Interviewer: The target is a putative transcriptional regulator from Thermoanaerobacteraceae, possibly just one domain of it: MKNTKRINLIRIRKNNGLKVKDIANLLGISMSHYYKIEEGIRNPNLETSIKLSKILGSTIEELFSIDKLDDSSQKAV

The starting binder is an antibody Fv, numbered sequentially along each chain: VH: QVQLQQSDAELVKPGASVKISCKASGYLVEYSRMHWVKQKPEQGLEWIGYIIPLTGFTKYNEKFKGKATLTADKSSSTAYMQLNSLTSEDSAVYFCKMYGQEYWGQGTTLTVSS VL: DIVMTQSQKFMSTSLGNRVSVTCKASQNILSFLAWFQQKPGQSPKTLIYSASKRHSGVPDRFTGSGSGTDFTLTINNVQSEDLAEYFCQQRYNLPFTFGGGTKLEIK

A model of the two together, with the target as the first chain:
């Protein structure tokens, strides 16, 4: 089984100066739980996704999409 | 639609402190980030920091640590910025801004005069 | 800190023309750049985020382009209400930093 690391989520968290500890605390989940979300091992539920969108100031689509934001050789849209 | 209403202009003496408020209407701001920006004609725009009202979590531009203190009252959807030990360099217009949703307050003019 | 440079402090144009405001970052910021418009006596207004995405309610004549270090705000069919100062801001790393601004005048 191949897990897809959530590059956009990770990058946007870092842009805002948030460590895994910080965002896990803000979400009310364990660091291990949040780390698995970033690694693509676990999917967030709708409530967590909405909280992340607000905390990070980005759309759910931008955070969790696989729409080629991490493929610098090809422009999506 | 969201409006950010800031407190009125302030005229204060050097060495004093001031607390600027920013009230959001139309949304629950608990998880949203409220940013603060300083504007001076000669120095342009500077990012001060942000607060997440739900927990009081803050991040500061190092230039403003010790100068600015960000707080929030989530029950009233109001963010606050306290500026301490005021000097003429603190005279500026200060804006609050919801990051992501991109709503801006109207600005609060601070004049520090001896 | 990431330095944002807007090399043109003043620009002059005529109604209906196309103008481009440039912004350079001191390091690669991917596409984490926003553009703001500030009219005299008003608070800033967000025009563009993520380098090329228009904020809600922004006219189609405003477009953003670029990635990495070189970014452009293009205003097509300049209108009289576009008389303003335009700023870029990087949102790649804290502290977020702004360009020095470009004042657009219409003659």
């Amino acid at each position: 089984m191949k897990n897809t690391k959530r590059i956009n989520l990770i990058r946007i968290r870092k842009n805002n100066g948030l460590k895994v500890k910080d965002i896990a605390n803000l979400l009310g989940i364990s660091m291990s739980h949040y780390y698995k979300i970033e690694e693509g091992i676990r999917n967030p539920n709708l409530e967590t996704s909405i909280k992340l969108s607000k905390i990070l100031g980005s759309t759910i689509e931008e955070l969790f999409s696989i729409d080629k934001l991490d493929d610098s050789s090809q422009k999506a849209v | 639609q969201v409006q950010l209403q800031q407190s009125d202009a302030e005229l204060v003496k050097p060495g004093a402190s001031v607390k600027i408020s920013c009230k959001a209407s139309g949304y629950l701001v608990e998880y949203s980030r409220m940013h603060w920006v300083k504007q001076k004609p000669e120095q342009g725009l500077e990012w001060i920091g942000y607060i997440i009202p739900l927990t009081g979590f803050t991040k500061y531009n190092e230039k403003f640590k010790g100068k600015a203190t960000l707080t929030a009252d989530k029950s009233s959807s109001t963010a606050y910025m306290q500026l301490n030990s005021l000097t003429s360099e603190d005279s500026a217009v200060y804006f609050c801004k919801m990051y992501g949703q991109e709503y801006w307050g109207q600005g609060t003019t601070l004049t520090v005069s001896s | 800190d990431i330095v944002m440079t807007q090399s043109q402090k003043f620009m002059s144009t005529s109604l209906g023309n196309r103008v481009s405001v440039t912004c350079k970052a001191s390091q690669n910021i991917l596409s984490f750049l926003a553009w703001f418009q500030q009219k005299p006596g008003q608070s800033p207004k967000t025009l563009i985020y993520s380098a090329s995405k228009r904020h809600s309610g922004v006219p189609d004549r405003f477009t953003g382009s670029g990635s990495g270090t070189d970014f452009t705000l293009t205003i097509n069919n300049v209108q009289s209400e576009d008389l303003a100062e335009y700023f870029c801001q990087q949102r790649y790393n804290l502290p977020f930093t702004f360009g020095g601004g470009t004042k657009l005048e219409i003659k």

Where do they meet?

Designer: The heavy chain covers the target's N16 to L26 region and K51 to G57. The light chain lies against target R11 to G17 and reaches E62. All structures and binding effects here are model predictions, not experimental findings.

Interviewer: What happens with P to I at heavy-chain position 53?

Designer: The variant ranks lower than the parent sequence, meaning the best design so far. Neither residue holds a steady target contact from this spot in CDR-H2. Elsewhere, heavy-chain L28 gains packing, but light-chain K53 loses its salt bridge to target E62, and light-chain Y92 leaves target R11. Proline may help indirectly by shaping the loop.

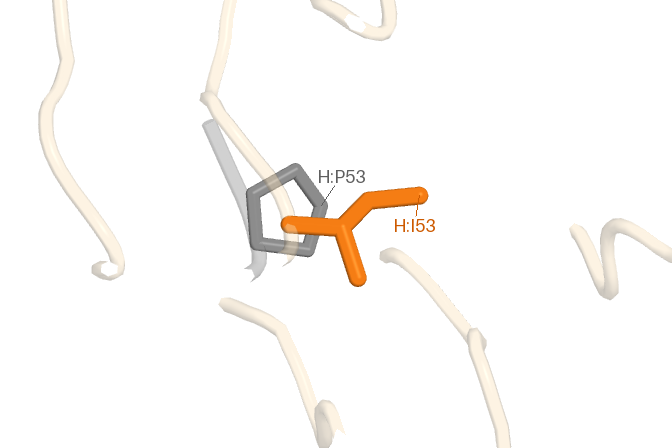
Heavy-chain P to I at position 53, with the old side chain gray, the new one orange, and no target residues (otherwise blue) close enough to draw. The close-ups each come from a single predicted structure, whose polar contacts are dashed; the text goes by what most predictions agree on, which may be fewer bonds.

Interviewer: And L to F at light-chain position 30, with F to L at 32?

Designer: That swap ranks far lower. In the parent's CDR-L1, L30 only grazes target R11, while F32 rests against target R11, I12 and N15. The variant has no reliable placement. Leucine may cover that helix less well than a flat ring, but either change could be responsible.

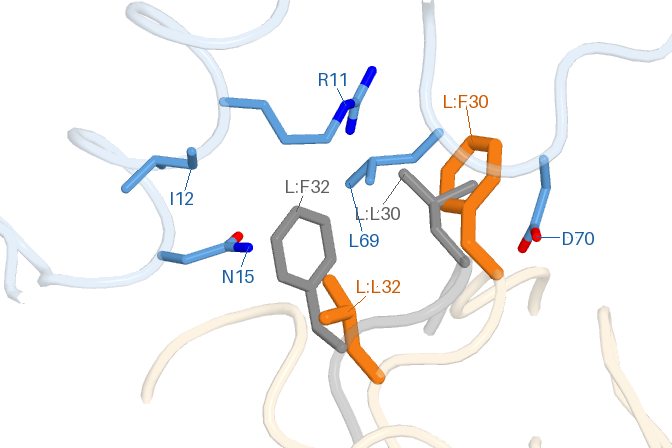
Light-chain L to F at position 30 and F to L at 32, near target R11, I12 and N15.

Interviewer: What about K to N at heavy-chain position 59?

Designer: The modelled interaction gets weaker. Both side chains hydrogen-bond from CDR-H2 to the backbone of target G17, so that bond doesn't explain it. Light-chain S50 gains a hydrogen bond to target E62, while heavy-chain Y31 loses its bond to target K51 and light-chain L94 leaves G17. The shorter asparagine perhaps requires a less suitable fit.

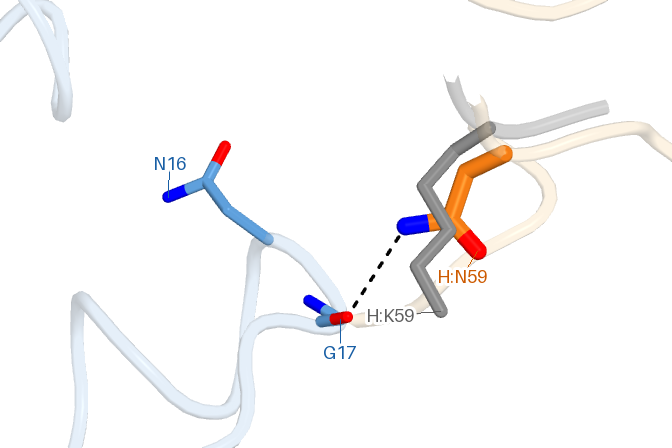
Heavy-chain K to N at position 59, beside target N16 and G17.

Interviewer: How does L to F at light-chain position 94 fare?

Designer: It is computed to be strongly unfavorable. The leucine in CDR-L3 lies against target N16 and G17, where a helix gives way to a loop. With phenylalanine, the complex can't be predicted with confidence. A larger, rigid ring may not fit so close to the target's backbone.

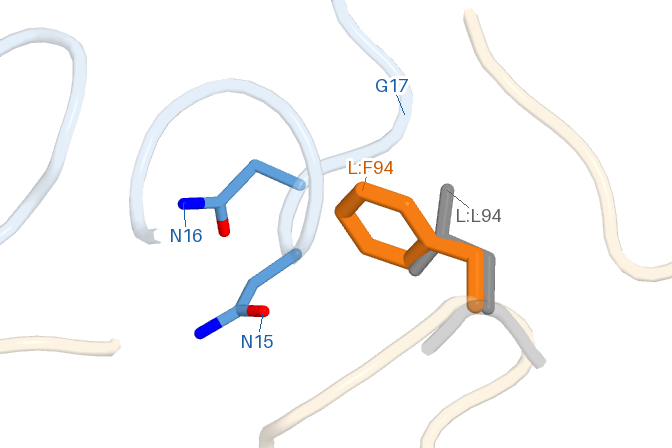
Light-chain L to F at position 94, overlaid on the parent's pose near target N15, N16 and G17.

Interviewer: Suppose L to H at light-chain position 94 comes with I to L at heavy-chain position 52?

Designer: The pair ranks far lower. The parent has L94 on target N16 and G17 and I52 on target L26, whereas the variant's position is uncertain. Histidine is another ring at 94, which fits the crowding idea, though the altered branching at 52 could also matter.

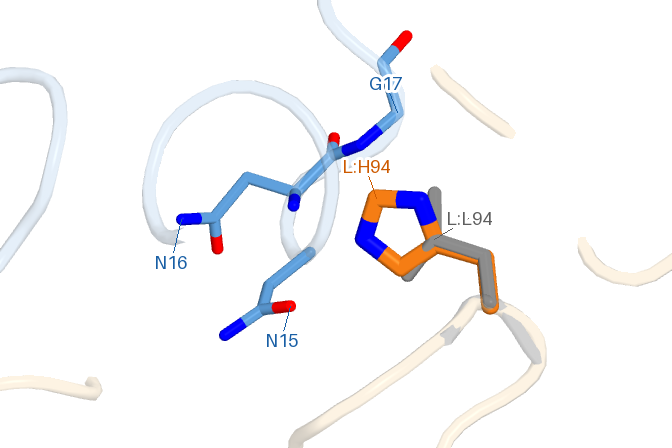
Light-chain L to H at position 94, overlaid on the parent's pose near target N15, N16 and G17.

Interviewer: What does Y to R at heavy-chain position 31 do?

Designer: The modelled interaction gets much weaker. This CDR-H1 tyrosine hydrogen-bonds to target K51 and packs against target K51, K54 and I55. No dependable arrangement emerges with arginine. An aromatic ring suits the hydrocarbon stems of lysines, whereas another positive charge probably repels their tips.

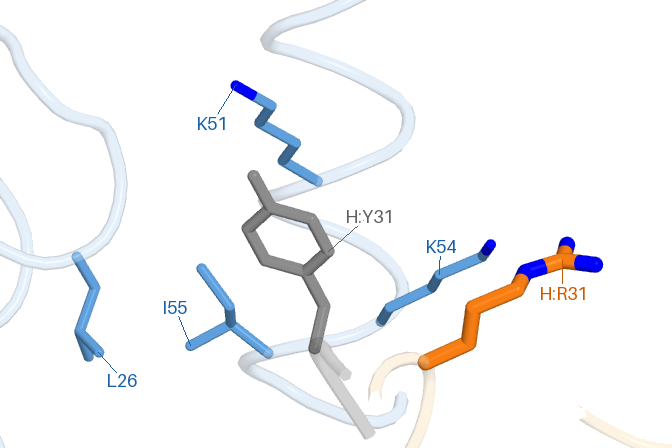
Heavy-chain Y to R at position 31, overlaid on the parent's pose near target K51, K54 and I55.

Interviewer: And F to H at heavy-chain position 57, with G to N at heavy-chain position 100?

Designer: Together they are computed to be strongly unfavorable. F57 packs against target L18 and D22; histidine keeps L18 and bonds to the target's N16 backbone. In CDR-H3, G100 just brushes target G57, while asparagine bonds to target S53 and touches K54. But the binder shifts, and heavy-chain Y31 and R33 lose their bonds to target K51 and the I55 backbone, respectively. The new contacts apparently don't compensate.

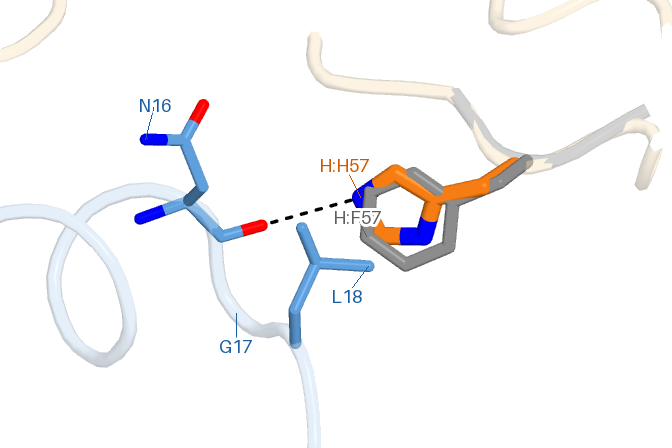
Heavy-chain F to H at position 57, with the parent overlaid on the new pose near target N16, G17 and L18.

Interviewer: What comes of R to T at heavy-chain position 33, with R to G at light-chain position 91?

Designer: This variant ranks far lower. R33, in CDR-H1, packs against target N16 and I55, hydrogen-bonding to N16 and the I55 backbone. R91, in CDR-L3, makes only glancing contact with target N15. The variant's placement is unresolved. Threonine may be too short to reach, but removing the R91 side chain could also unsettle its loop.

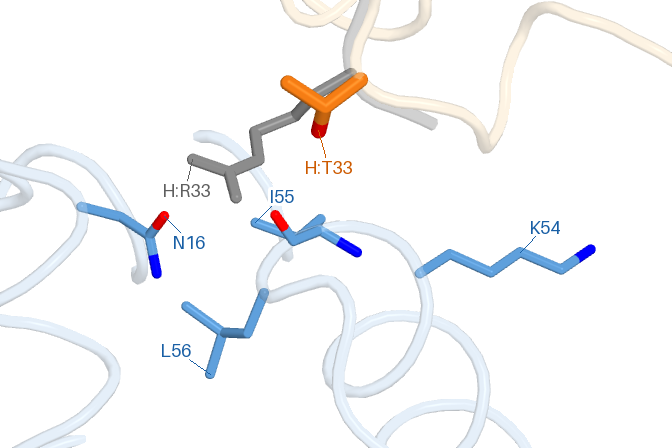
Heavy-chain R to T at position 33, overlaid on the parent's pose near target N16, I55 and L56.

Interviewer: How about G to L at heavy-chain position 100?

Designer: The modelled interaction becomes much weaker. Glycine sits at the edge of contact with target G57, and leucine leaves no trustworthy pose. There may be little room here, or CDR-H3 may need glycine's backbone freedom. Either would also fit the asparagine variant.

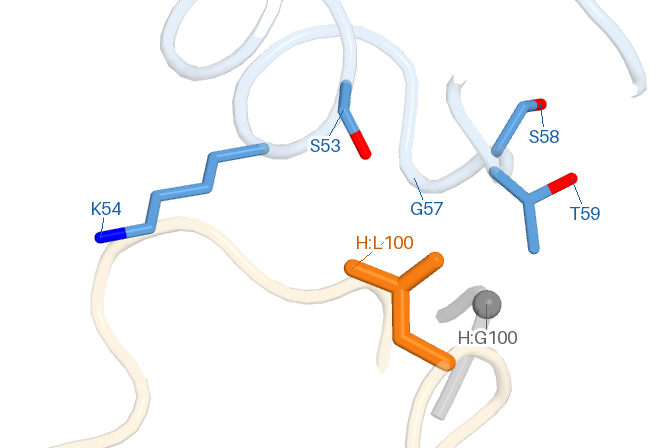
Heavy-chain G to L at position 100, near target S53, K54 and G57.

Interviewer: And Y to G at heavy-chain position 50, with I to L at heavy-chain position 52?

Designer: They rank far lower. Y50 bonds to the target's N16 backbone and I52 touches target L26, but neither replacement keeps a steady contact. The binder moves, gaining light-chain contacts with target N8, T59 and E62 while losing heavy-chain bonds to target K51 and G17. CDR-H2 seems to help set the orientation, though the two changes can't be separated.

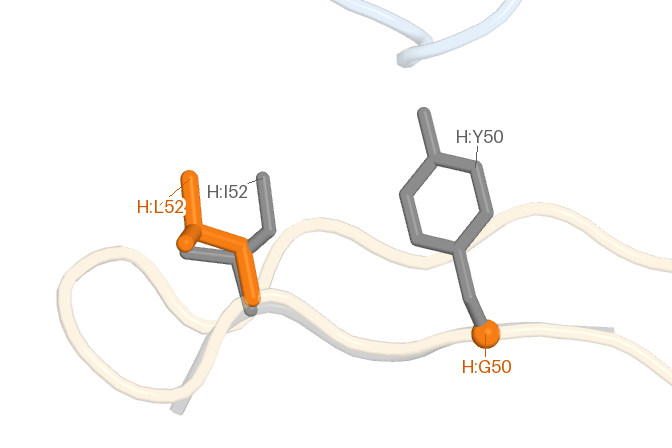
Heavy-chain Y to G at position 50 and I to L at 52, with the parent overlaid on the new pose and no target residue close enough to draw.

Interviewer: What about R to A at heavy-chain position 33 alone?

Designer: It is computed to be highly unfavorable. Alanine can't supply arginine's side-chain bonds to target N16 and I55, and the prediction finds no convincing placement. So shortening this residue drastically is enough to hurt, even with light-chain R91 intact.

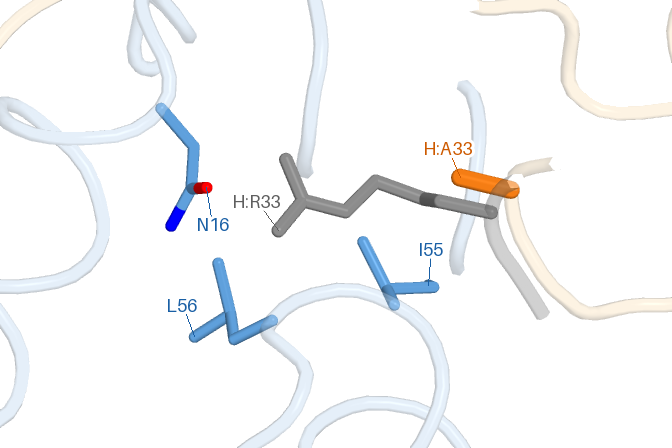
Heavy-chain R to A at position 33, overlaid on the parent's pose near target N16, I55 and L56.

Interviewer: How does K to S at heavy-chain position 59 do with N to W at light-chain position 93?

Designer: The combination ranks far lower. In the parent, K59 bonds to the target's G17 backbone, and N93 in CDR-L3 skims target R11, K14 and N15. The variant's binding geometry is uncertain. Serine may fall short, tryptophan may crowd the helix, or both.

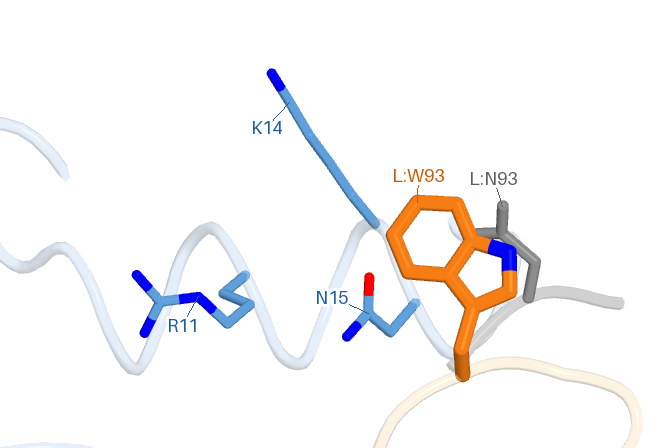
Light-chain N to W at position 93, near target R11, K14 and N15.

Interviewer: And T to N at heavy-chain position 55, with S to N at light-chain position 31?

Designer: The modelled interaction gets stronger, and this becomes the parent sequence. Position 55, in CDR-H2, touches target L26 with either residue. In CDR-L1, S31 has no steady contact, while asparagine just reaches target L69. Elsewhere, the heavy-chain Y27 backbone bonds to target K54, heavy-chain L28 packs against K54, and heavy-chain R33 adds a bond to the target's L56 backbone, although light-chain L94 leaves G17. A subtle reseating may explain the gain, and neither change can take the credit alone.

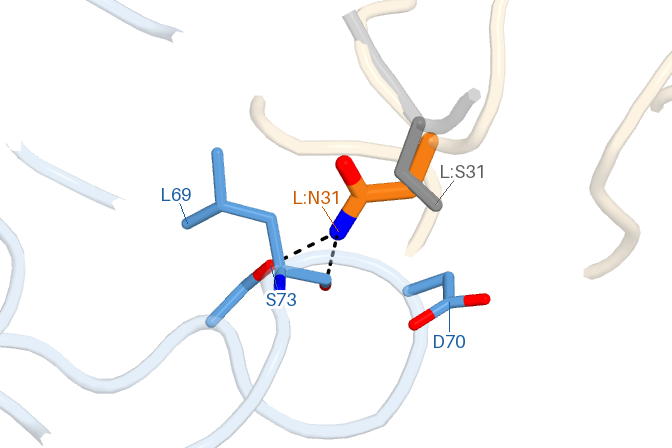
Light-chain S to N at position 31, near target L69, D70 and S73.

Interviewer: On that parent, what does R to Q at heavy-chain position 33 do?

Designer: It ranks higher and is carried forward. Glutamine keeps the hydrogen bond to the target's I55 backbone but gives up arginine's other contacts, including those with target N16 and L56. Light-chain F96 gains packing on target N15, while heavy-chain Y27 loses its bond to target K54. Contacts alone don't explain the improvement. Glutamine may offer the reach that alanine and threonine lack, without the cost of burying a charge near a lysine-rich surface.

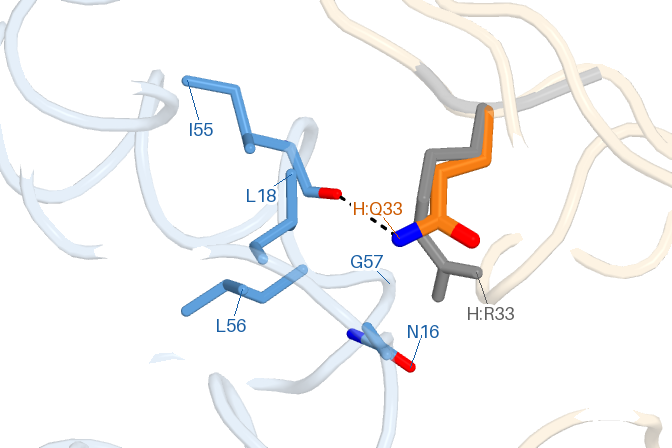
Heavy-chain R to Q at position 33, near target N16, I55 and L56.

Interviewer: What about N to M at light-chain position 31?

Designer: The ranking is essentially unchanged, so the parent keeps asparagine. Methionine turns a marginal touch on target L69 into proper packing. That hydrophobic pairing is chemically reasonable, but L69 lies in a loop near the target's end, where mobility may limit its value.

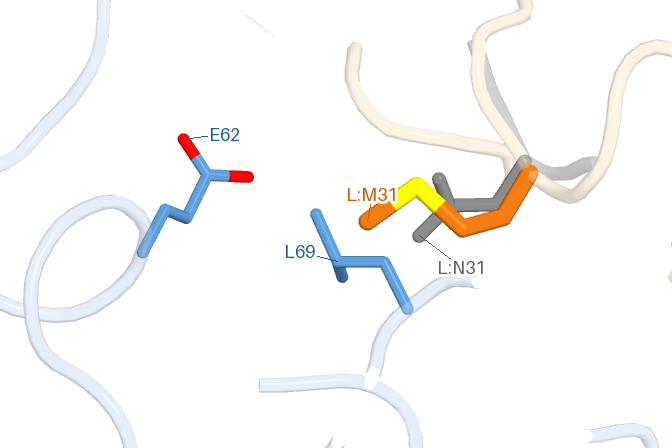
Light-chain N to M at position 31, near target E62 and L69.

Interviewer: And I to K at heavy-chain position 52?

Designer: That is computed to be strongly unfavorable. Isoleucine makes a hydrophobic contact with target L26, and with lysine no confident complex forms in the prediction. A charge is probably poorly accommodated there. Both variants with leucine here also rank far lower, so shape might matter too, but each carries another change.

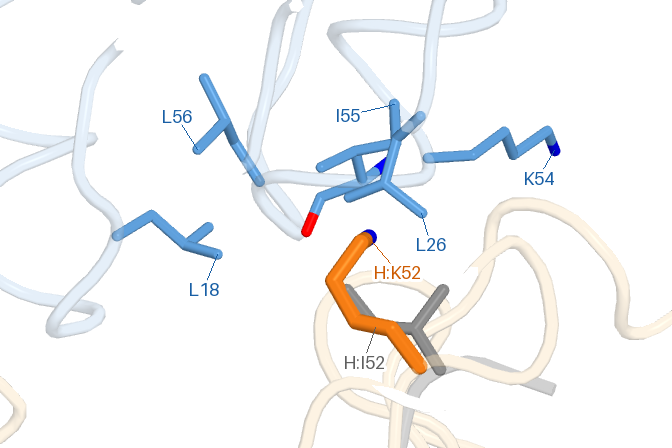
Heavy-chain I to K at position 52, overlaid on the parent's pose near target L18, L26 and I55.

Interviewer: Which design comes out best overall?

Designer: The one with R to Q at heavy-chain position 33, T to N at heavy-chain position 55, and S to N at light-chain position 31. It ranks far higher than the start, and its interface is predicted with confidence: VH: QVQLQQSDAELVKPGASVKISCKASGYLVEYSQMHWVKQKPEQGLEWIGYIIPLNGFTKYNEKFKGKATLTADKSSSTAYMQLNSLTSEDSAVYFCKMYGQEYWGQGTTLTVSS VL: DIVMTQSQKFMSTSLGNRVSVTCKASQNILNFLAWFQQKPGQSPKTLIYSASKRHSGVPDRFTGSGSGTDFTLTINNVQSEDLAEYFCQQRYNLPFTFGGGTKLEIK

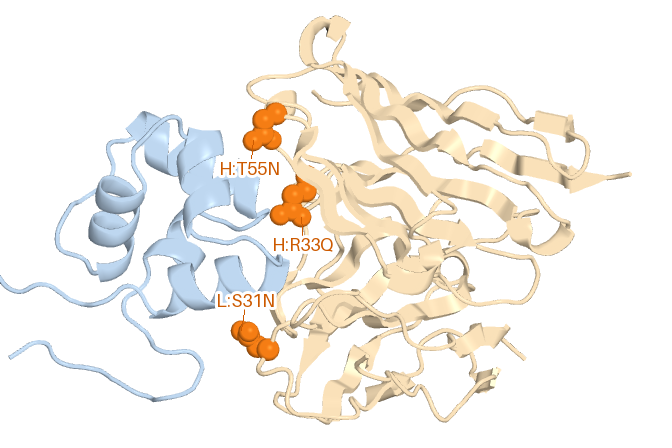
The final complex, with the target pale blue, the binder pale orange, and side chains that differ from the start as orange spheres.

Interviewer: So what does this target want from a binder?

Designer: The predictions favor hydrophobic packing combined with hydrogen bonds to the target's backbone. On the heavy chain, that means aromatic Y31 against target K51, K54 and I55, nonpolar I52 on L26, and F57 on L18 and D22. Heavy-chain Q33, Y50 and K59 supply polar groups that reach the backbone at target I55, N16 and G17, respectively, with neutral glutamine preferred at 33. On the light chain, the best design keeps F32 against target R11, I12 and N15, Y92 on R11, and L94 on N16, and has asparagine at 31, as at heavy-chain 55.

The predictions argue against positive charge at heavy-chain 31 or 52, very short side chains at heavy-chain 33, rings at light-chain 94, and replacing heavy-chain P53 or G100 with bulky hydrophobic residues. Added contacts don't by themselves make the modelled interaction stronger, especially when the binder shifts away from its existing ones.